# Tuning a nanobody against a bacterial GCN5-related N-acetyltransferase

The target, a bacterial GCN5-related N-acetyltransferase: MKEIPTIQLDRLTLRPFSLEDASAVQDLAGDPYIAATTLYIPHPYEDGMAEDWIKTHAVNYHEGRSLELAIVHTEEKFLIGAICIGLNKMFDNGELAYWIGKPYKNNGYCTEAARGIIRYAFEQLDLNRVYARYLGKNPASGKVMKKLGMKYEGTLRQHVLKRGEYQDLIYYGLLKNEFFSENT

The starting binder, a 123-residue nanobody: EVQLVESGGGLVQPGGSLTLSCAASGFRVSSFRNAWYRQAPGKKRELVAGIERDGSTNYMDSVKGRFTISRDNAKNSVYLQMNSLRAEDTAVYYCATGDMQMFDDDDENGLLWGQGTLVTVSS

A model of the two together, with the target as the first chain:
């Protein structure tokens, strides 16, 4: 059985969640800002939901469905957010998803974390492609995608109904050879 | 220990009824959205029915009025009541659970899946 990896970065450690993280996950992910800017994180974020979510990570990783990592400040040890790659092993692609806790946004943490997990996905998981989707009202994700060297692939107009409002769903993608050409 | 186990499949005649069960262990079904999918041989897996955390439900068009999804939190289980079964309902039925990377356009990524239970509808 393969264990979920730990990835050391410059300011961040990407590590497996543990049940000790559940309180911080509920506090950070429970902010209405997080629900408003993500596709699927529940609101309200109720007691026990973080624990139940964390418990699924090992099985999902072992069965090749996803890699779920906590974004942690390396020196100060606080939880910043979550980042994952949803895996499609049939076609060697993965979907990047993440959230950064409201107090920690705009520090470049998302870009650093995303670059780290993407490198792992290409080098250790042998993916050919990573893509991401974000809501049109969350332009900060678009900036992250561009900093990662991802390319615009399309907009599904008014594809998501979120809090009573239709929103565009915007796609960016990155090929393995594009990632490593830029970093050579 | 974290798993979903389907049961209740079998052979049934057209017009008959069958109840599928999905027992969860290691987590509470109420923490997630739950769904039933099905896959006929050589076909793409398709969403049949879903139930939200608040209990609201959705169904594919061909099963509306015939199938009912439900959840029993005390038994930590999800059910699919199938009535008025037809030959085209023959498939392996899978229980699925998850919040991250959910049910958007039939996305299988990030869901926790059971092993499936076979339903055969034939005379």
């Amino acid at each position: 059985m393969k264990e979920i990896p730990t990835i050391q970065l410059d300011r961040l450690t990407l590590r497996p969640f543990s049940l000790e993280d559940a309180s911080a996950v509920q506090d950070l992910a429970g902010d209405p800002y997080i629900a408003a800017t993500t596709l699927y994180i529940p609101h309200p974020y109720e007691d026990g939901m973080a624990e139940d979510w964390i418990k699924t990570h090992a099985v999902n990783y072992h069965e090749g469905r996803s890699l779920e990592l906590a974004i942690v400040h390396t020196e100060e040890k606080f939880l910043i957010g979550a980042i994952c790659i949803g895996l499609n092993k049939m076609f060697d692609n993965g979907e990047l998803a993440y959230w950064i806790g409201k107090p920690y946004k705009n520090n470049g943490y998302c870009t650093e974390a995303a670059r780290g997990i993407i490198r792992y996905a290409f080098e250790q998981l042998d993916l050919n492609r990573v893509y991401a989707r974000y809501l049109g009202k969350n332009p900060a994700s678009g900036k992250v995608m561009k900093k990662l060297g991802m390319k615009y692939e399309g907009t599904l107009r008014q594809h998501v109904l979120k809090r009573g409002e239709y929103q565009d769903l915007i796609y960016y993608g990155l090929l393995k050879n594009e990632f490593f050409s830029e970093n050579t | 220990e974290v798993q979903l186990v389907e049961s209740g499949g079998g052979l049934v005649q057209p017009g008959g009824s069958l109840t599928l069960s999905c027992a969860a262990s290691g987590f509470r079904v109420s923490s997630f959205r739950n769904a039933w999918y099905r896959q006929a041989p050589g076909k793409k897996r398709e969403l049949v029915a879903g139930i939200e955390r608040d209990g609201s439900t959705n169904y594919m068009d061909s099963v509306k009025g015939r199938f009912t999804i439900s959840r029993d939190n005390a038994k930590n289980s999800v059910y699919l009541q199938m009535n008025s079964l037809r030959a085209e309902d023959t498939a392996v039925y899978y229980c699925a659970t998850g919040d991250m990377q959910m049910f958007d356009d039939d996305d299988e990524n990030g869901l926790l899946w059971g092993q499936g239970t076979l339903v055969t509808v034939s005379s």

The site spans a target helix carrying D52, W53, T56 and N60, strands carrying E68, C84 to N88 and E95 to W99, and loops that supply Y40, P42 and R65. Numbering runs sequentially along each chain, not by an antibody scheme.

At the start, the binder's first recognition loop, CDR1, lies against the helix: binder R28 forms a salt bridge with target D52, and binder F32 rests on target D52, W53 and T56. CDR2 touches target P42, while CDR3 reaches target Y40, R65 and R133. This design is the first lead. All structures and outcomes here are computed predictions, untested by experiment.

## 1. Position 109

The binder bearing N to D at position 109 is predicted to engage the target less tightly than the current lead does. In CDR3, N109 only grazes target G86, and the variant cannot be placed reliably. The added negative charge may be unwelcome, but so faint a contact explains little. The lead stands.

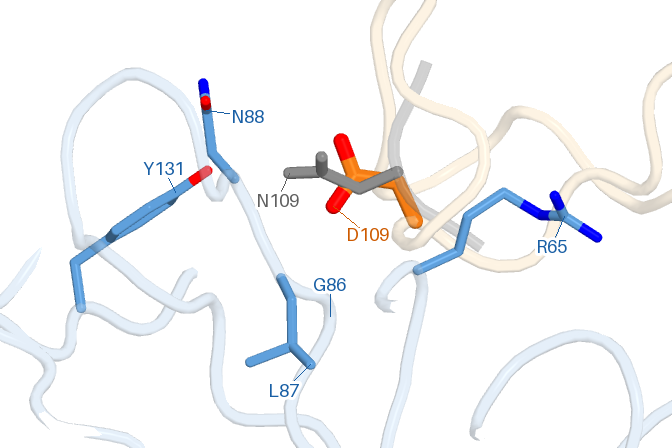
N to D at position 109, laid onto the earlier pose near target G86 and N88, with the old side chain gray, the new one orange and target residues blue. Here and below, any dashes link polar atoms that lie close in one sampled model; the text goes by what most predictions agree on, which may be fewer bonds.

## 2. Position 110

Our model suggests that G to Y at position 110 greatly enhances recognition of the target. Glycine, with no side chain, merely brushes target N60 and R65. Tyrosine lies against target Y40, C84, G86 and E95, hydrogen bonding to both the backbone and side chain of E95. The binder shifts, and its D106 gains a salt bridge to target R133. Covering unused strand surface probably helps, and this variant becomes the lead.

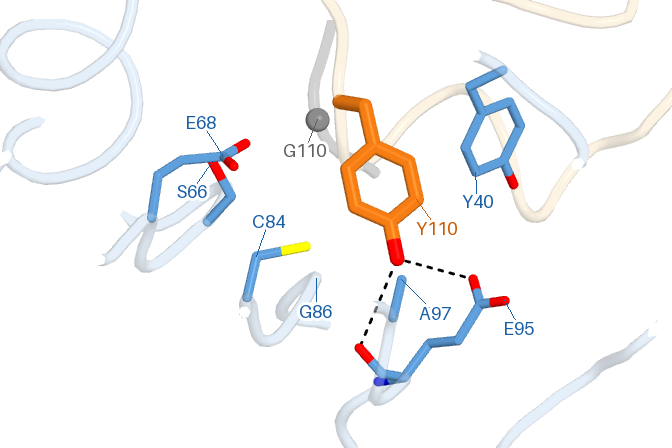
G to Y at position 110, with target Y40, C84, G86 and E95.

## 3. Positions 110 and 111

Two mutations are made: Y to A at position 110 and L to I at position 111. The predicted outcome for binding is a decline. Alanine keeps none of the ring's contacts, and as the pose moves, the backbone hydrogen bond from position 111 switches from target R65 to N60. Losing the ring is a plausible cause, though the two mutations cannot be separated. Neither is kept.

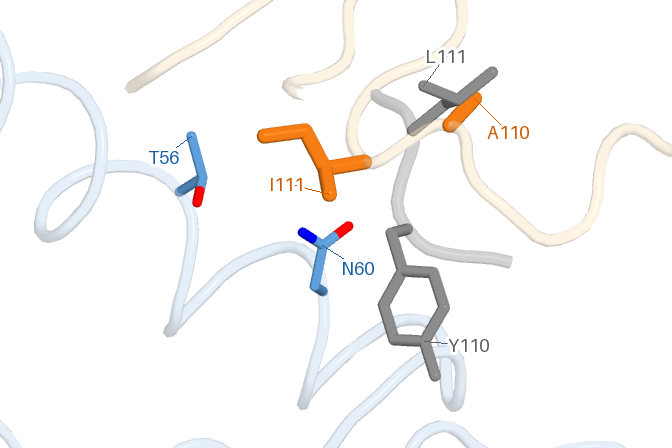
Y to A at position 110 and L to I at position 111, near target T56 and N60, with the old binder laid onto the new pose.

## 4. Position 28

If R to E at position 28 is applied, binding is expected to fall sharply. This CDR1 arginine pairs with target D52 and hydrogen bonds to the backbone of target D47. Glutamate would face that acidic patch with a like charge, which may be why no dependable pose emerges. R28 stays.

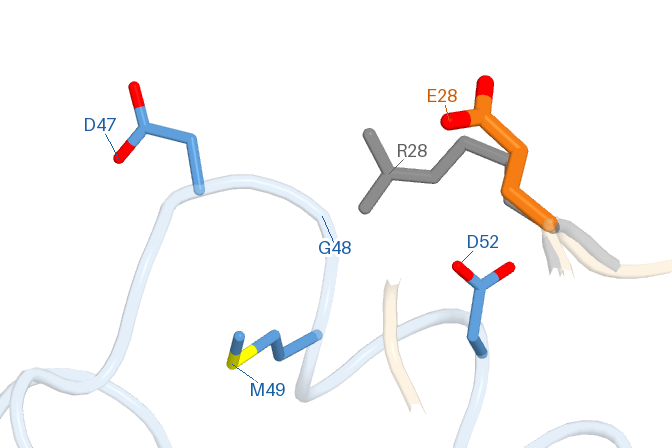
R to E at position 28, laid onto the earlier pose beside target D47 and D52.

## 5. Position 111

Here is what L to K at position 111 does: it lowers predicted affinity severely. L111 hydrogen bonds through its backbone to target R65, whereas the variant has no trustworthy placement. Lysine has the same backbone, so the trouble may be a positive side chain close to that arginine. The lead is unchanged.

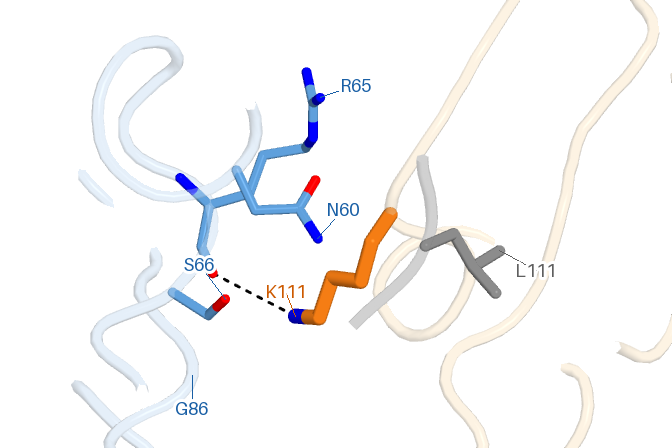
L to K at position 111, with target N60, R65 and S66.

## 6. Position 99

Against the current lead, D to M at position 99 likely wins on predicted binding, by a wide margin. This CDR3 aspartate touches target Y40. In a shifted pose, methionine instead rests on target T56 and N60 and hydrogen bonds to both through its backbone, while binder M100 gains contact with target R65. Shedding a charge may let the loop settle against the helix. The mutation is carried forward.

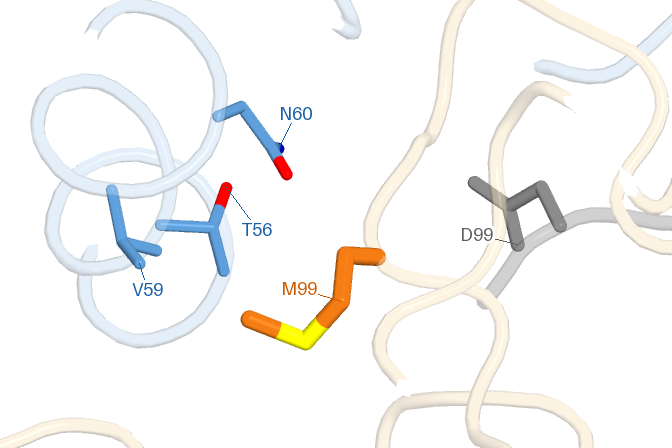
D to M at position 99, near target T56 and N60, with the old binder laid onto the new pose.

## 7. Position 110

The binder bearing Y to F at position 110 is predicted to engage the target about as tightly as the current lead does. Removing the hydroxyl costs the hydrogen bond to target E95, but the pose adjusts and the ring lies more broadly across target Y40 and the strands. These effects may cancel. The lead keeps tyrosine.

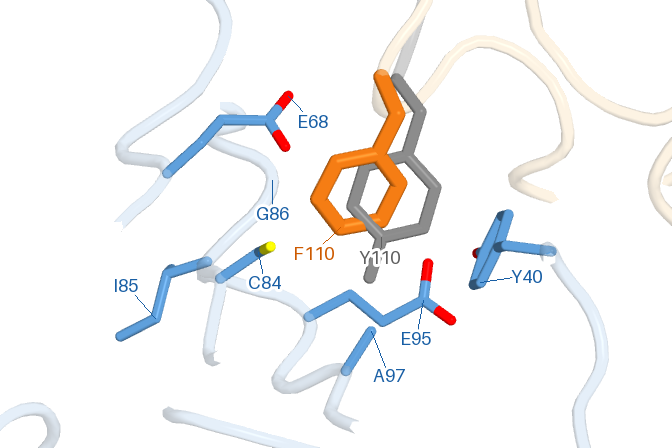
Y to F at position 110, near target Y40, G86 and E95, with the old binder laid onto the new pose.

## 8. Positions 31, 102, 109 and 112

Our model suggests that combining S to R at position 31, M to F at position 102, N to I at position 109 and L to F at position 112 strongly hinders recognition. Binder R31 bonds to target D47 and D52, but binder R28 loses those same partners, so this is only an exchange. I109 gives up a hydrogen bond to the backbone of target L87. Both phenylalanines touch more of the target, a reminder that added contact need not mean a better design. No single culprit is isolated, and all are dropped.

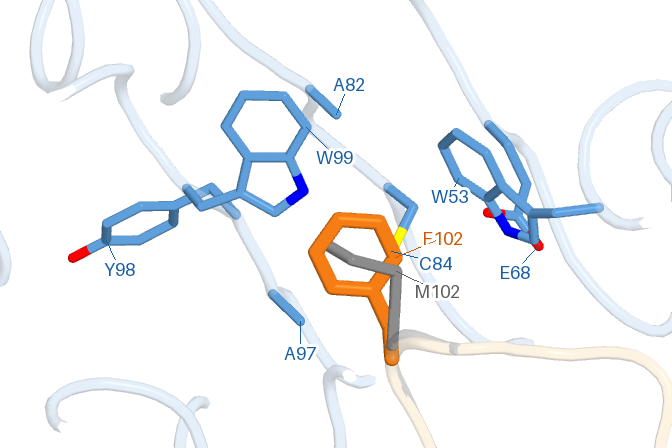
M to F at position 102, with target W53, C84, Y98 and W99.

## 9. Positions 104 and 111

The binder receives D to L at position 104 and L to V at position 111. The predicted outcome for binding is a steep decline. Position 104 still touches target Y40, and V111 gains packing and a backbone hydrogen bond with target R65. Binder M99 loses its backbone bond to target N60, but the contacts hardly explain so large a drop. The lead stands.

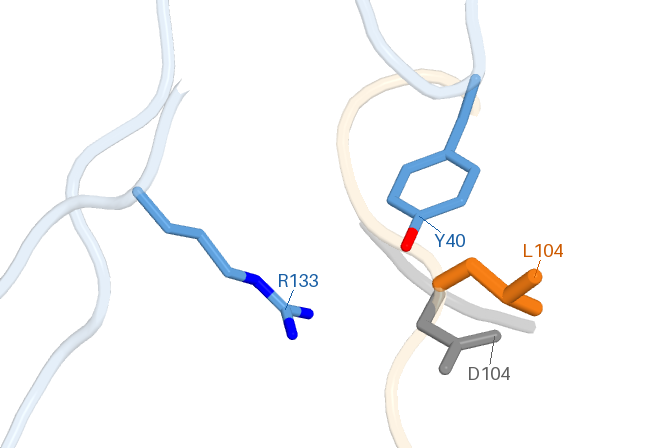
D to L at position 104, with target Y40 and R133.

## 10. Positions 99, 100, 101 and 110

If M to A at position 99, M to P at position 100, Q to Y at position 101 and Y to L at position 110 are applied, binding is expected to plunge. In the lead, Q101 sits among target P42, Y45 and W53 and hydrogen bonds to target I41, Y45 and M49. The variant finds no reliable pose. Tyrosine may crowd that space, or proline may distort the loop, but neither is tested alone. Nothing is retained.

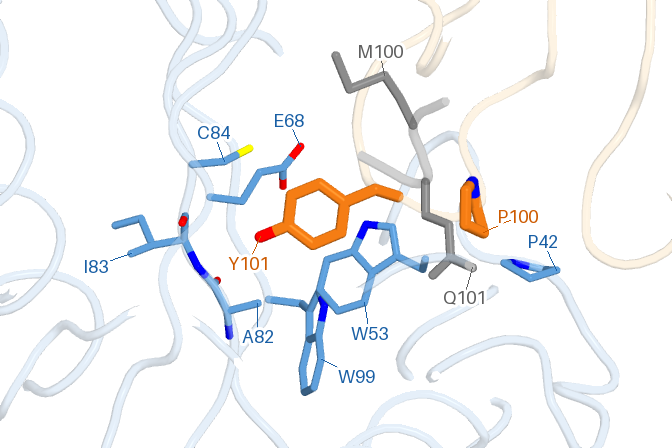
Q to Y at position 101 and M to P at position 100, with target P42, W53 and E68.

## 11. Positions 99 and 100

Here is what M to G at position 99 and M to E at position 100 do together: they lower predicted affinity greatly. Glycine keeps only a backbone bond to target T56. Binder M100 lies against target R65 and S66, whereas glutamate sits near the negative target E68. Lost packing and repulsion may both contribute. The lead keeps both methionines.

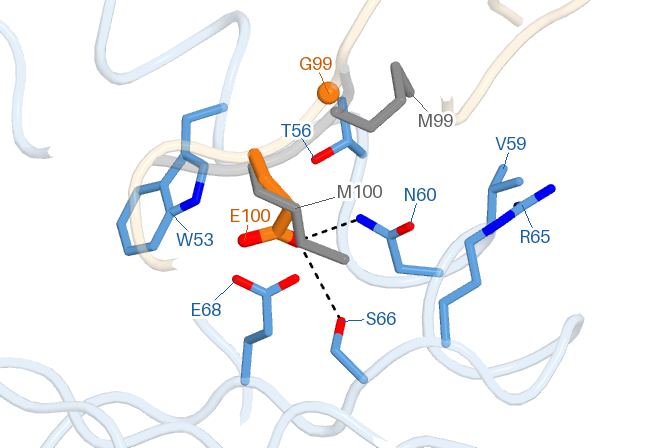
M to G at position 99 and M to E at position 100, with target T56, R65 and E68.

## 12. Positions 32, 101, 103 and 110

Against the current lead, a variant with F to V at position 32, Q to W at position 101, F to W at position 103 and Y to Q at position 110 likely loses heavily on predicted binding. In the lead, F32 covers the target helix and F103 lies across the strands around target C84 and E95. The variant cannot be positioned with confidence. Shrinking one ring while introducing bulky tryptophans may spoil the fit, though blame cannot be assigned. It is set aside.

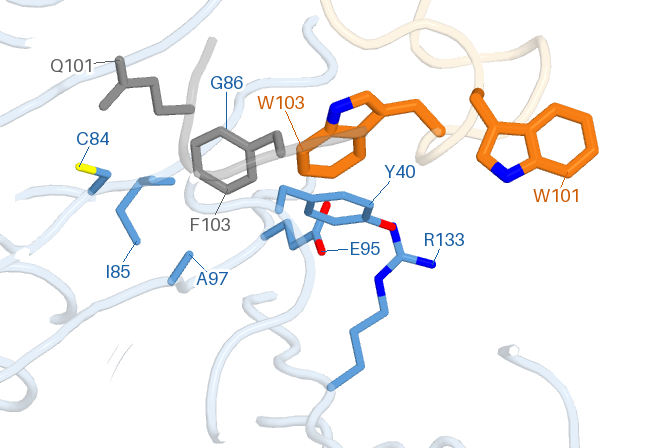
F to W at position 103 and Q to W at position 101, laid onto the earlier pose near target Y40, C84 and E95.

## 13. Positions 99 and 110

The binder bearing M to S at position 99 and Y to Q at position 110 is predicted to engage the target more tightly than the current lead does. Serine preserves the packing and backbone bond with target T56, and its hydroxyl bonds to target N60. Glutamine trades tyrosine's contacts with target G86 and E95 for a hydrogen bond to the backbone of target L87. Well-placed polar groups can apparently stand in for bulk here. Both mutations join the lead.

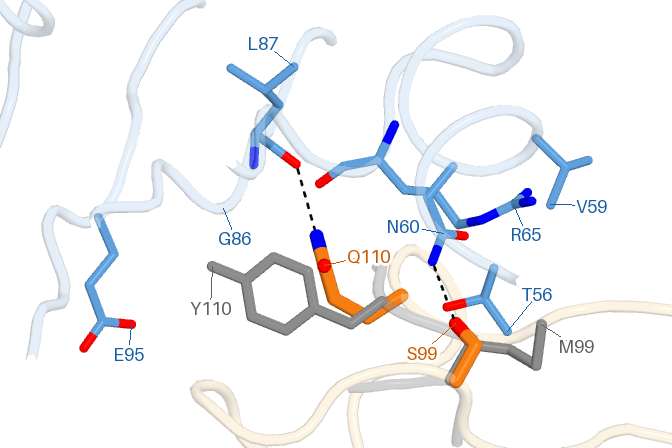
M to S at position 99 and Y to Q at position 110, with target T56, N60 and L87.

## 14. Positions 101, 102, 105 and 110

Our model suggests that combining Q to M at position 101, M to L at position 102, D to P at position 105 and Q to R at position 110 enhances recognition. M101 gives up glutamine's hydrogen bonds but nestles among the largely nonpolar target P42, Y45, M49 and W53. L102 keeps most of its strand contacts and adds target I41 and W53. P105 meets target Y40, where aspartate has no lasting partner. R110 retains the bond to target L87 and adds a salt bridge to target E95. Hydrophobic fit and charge pairing may share the credit, and the whole set is carried forward.

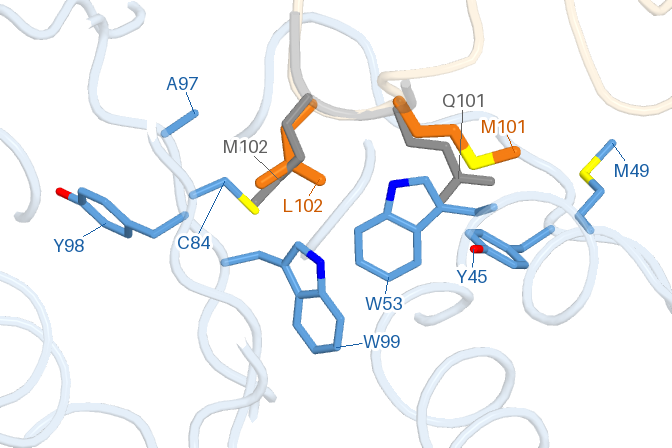
M to L at position 102 and Q to M at position 101, with target Y45, M49, W53 and W99.

## 15. Position 100

One mutation is made: M to E at position 100. The predicted outcome for binding is a decline. Methionine's packing against target R65 and S66 gives way to a hydrogen bond with S66, and the carboxylate again lies near target E68. Tested alone, this mutation supports the repulsion suspected in variant 11. M100 stays.

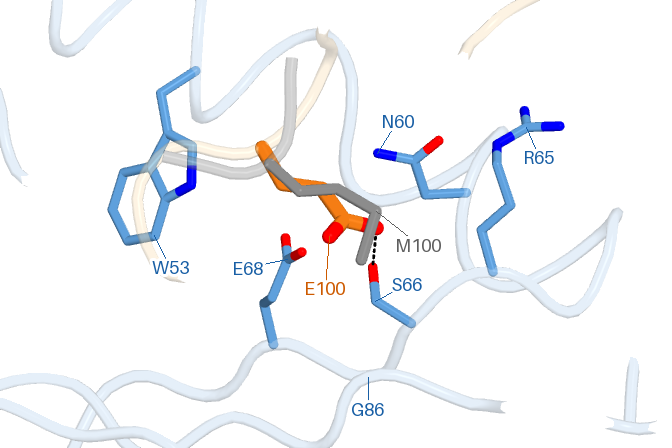
M to E at position 100, with target R65, S66 and E68.

## 16. Positions 53, 102, 109 and 111

If R to I at position 53, L to N at position 102, N to Y at position 109 and L to Y at position 111 are applied, binding is expected to drop steeply. In CDR2, I53 still touches target P42. Y109 gains packing on target L87 and N88, while Y111 only skims target R65. N102 bonds to target E95 but abandons leucine's hydrophobic cluster, and binder S99 loses contacts with target T56 and N60. Leaving the cluster is a plausible but unisolated cause. The lead is unchanged.

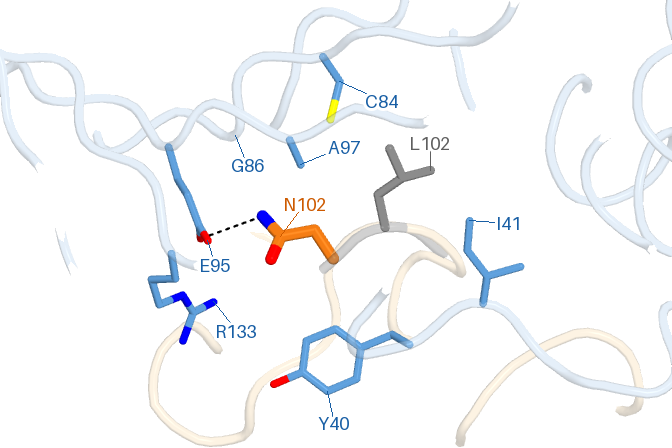
L to N at position 102, with target I41, C84, E95 and A97.

## 17. Position 32

Here is what F to E at position 32 does: it sharply lowers predicted affinity. The CDR1 ring covers target D52, W53 and T56, whereas glutamate holds no stable contact. A nonpolar surface is lost, and an acid near target D52 is probably repelled. F32 stays.

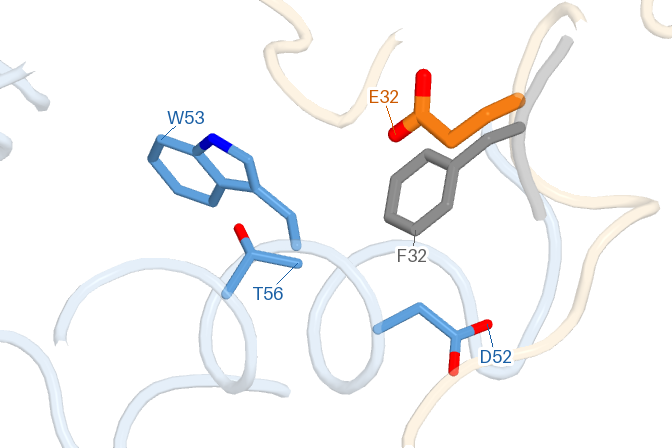
F to E at position 32, with target D52, W53 and T56.

## 18. Position 112

Against the current lead, L to Y at position 112 likely loses on predicted binding. At the end of CDR3, leucine only brushes target V59, N60 and R65. Tyrosine presses against target V59 and R65, but binder F27 loses target T56 and binder S31 loses target M49. The larger ring may nudge CDR1 along the helix. The mutation is not kept.

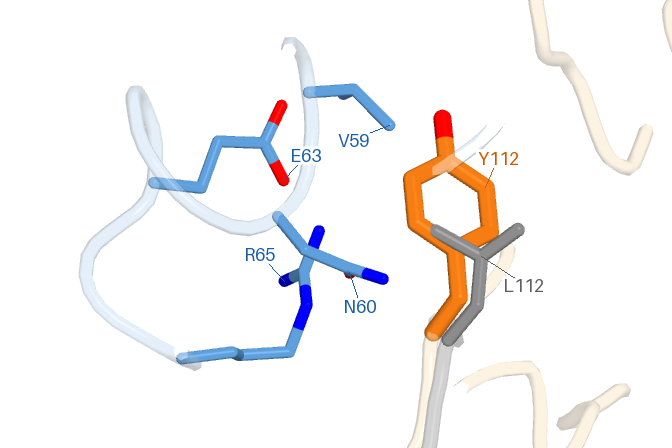
L to Y at position 112, with target V59, N60 and R65.

## What this target wants

The best design overall is variant 14: EVQLVESGGGLVQPGGSLTLSCAASGFRVSSFRNAWYRQAPGKKRELVAGIERDGSTNYMDSVKGRFTISRDNAKNSVYLQMNSLRAEDTAVYYCATGSMMLFDPDDENRLLWGQGTLVTVSS

It differs from the start by S99, M101, L102, P105 and R110, all in CDR3. It is predicted to bind far better, and its interface is modelled with confidence.

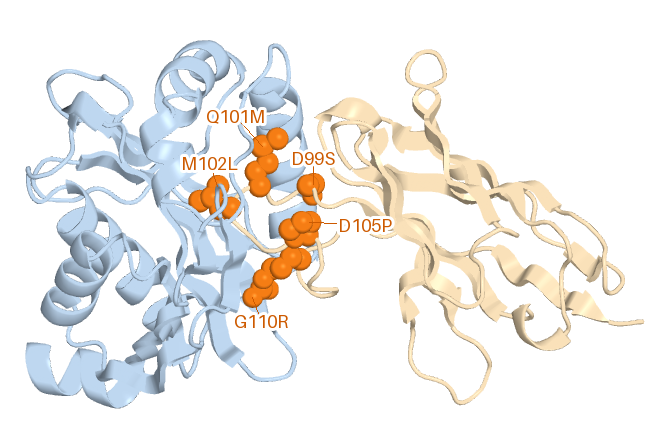
The final complex, with the target pale blue, the binder pale orange and side chains that differ from the start as orange spheres.

In CDR1, the predictions favor arginine at position 28 facing target D52, and an aromatic ring at position 32 over the helix. In CDR3, they favor a hydrophobic run from position 100 to 103, with methionine and leucine around target W53 and phenylalanine across the strands. Position 99 does well with an uncharged residue that reaches target T56 and N60. Position 110 suits a side chain long enough to reach the strands near target G86, L87 and E95, whether a ring, glutamine or arginine. Support for the exact final CDR3 residues comes from combinations of mutations.

The predictions disfavor acids at binder positions 28, 32, 99, 100 and 109, lysine at 111 and tyrosine at 112. They also argue against adding contacts at the edge of the site when doing so disturbs those that CDR1 already makes with the helix.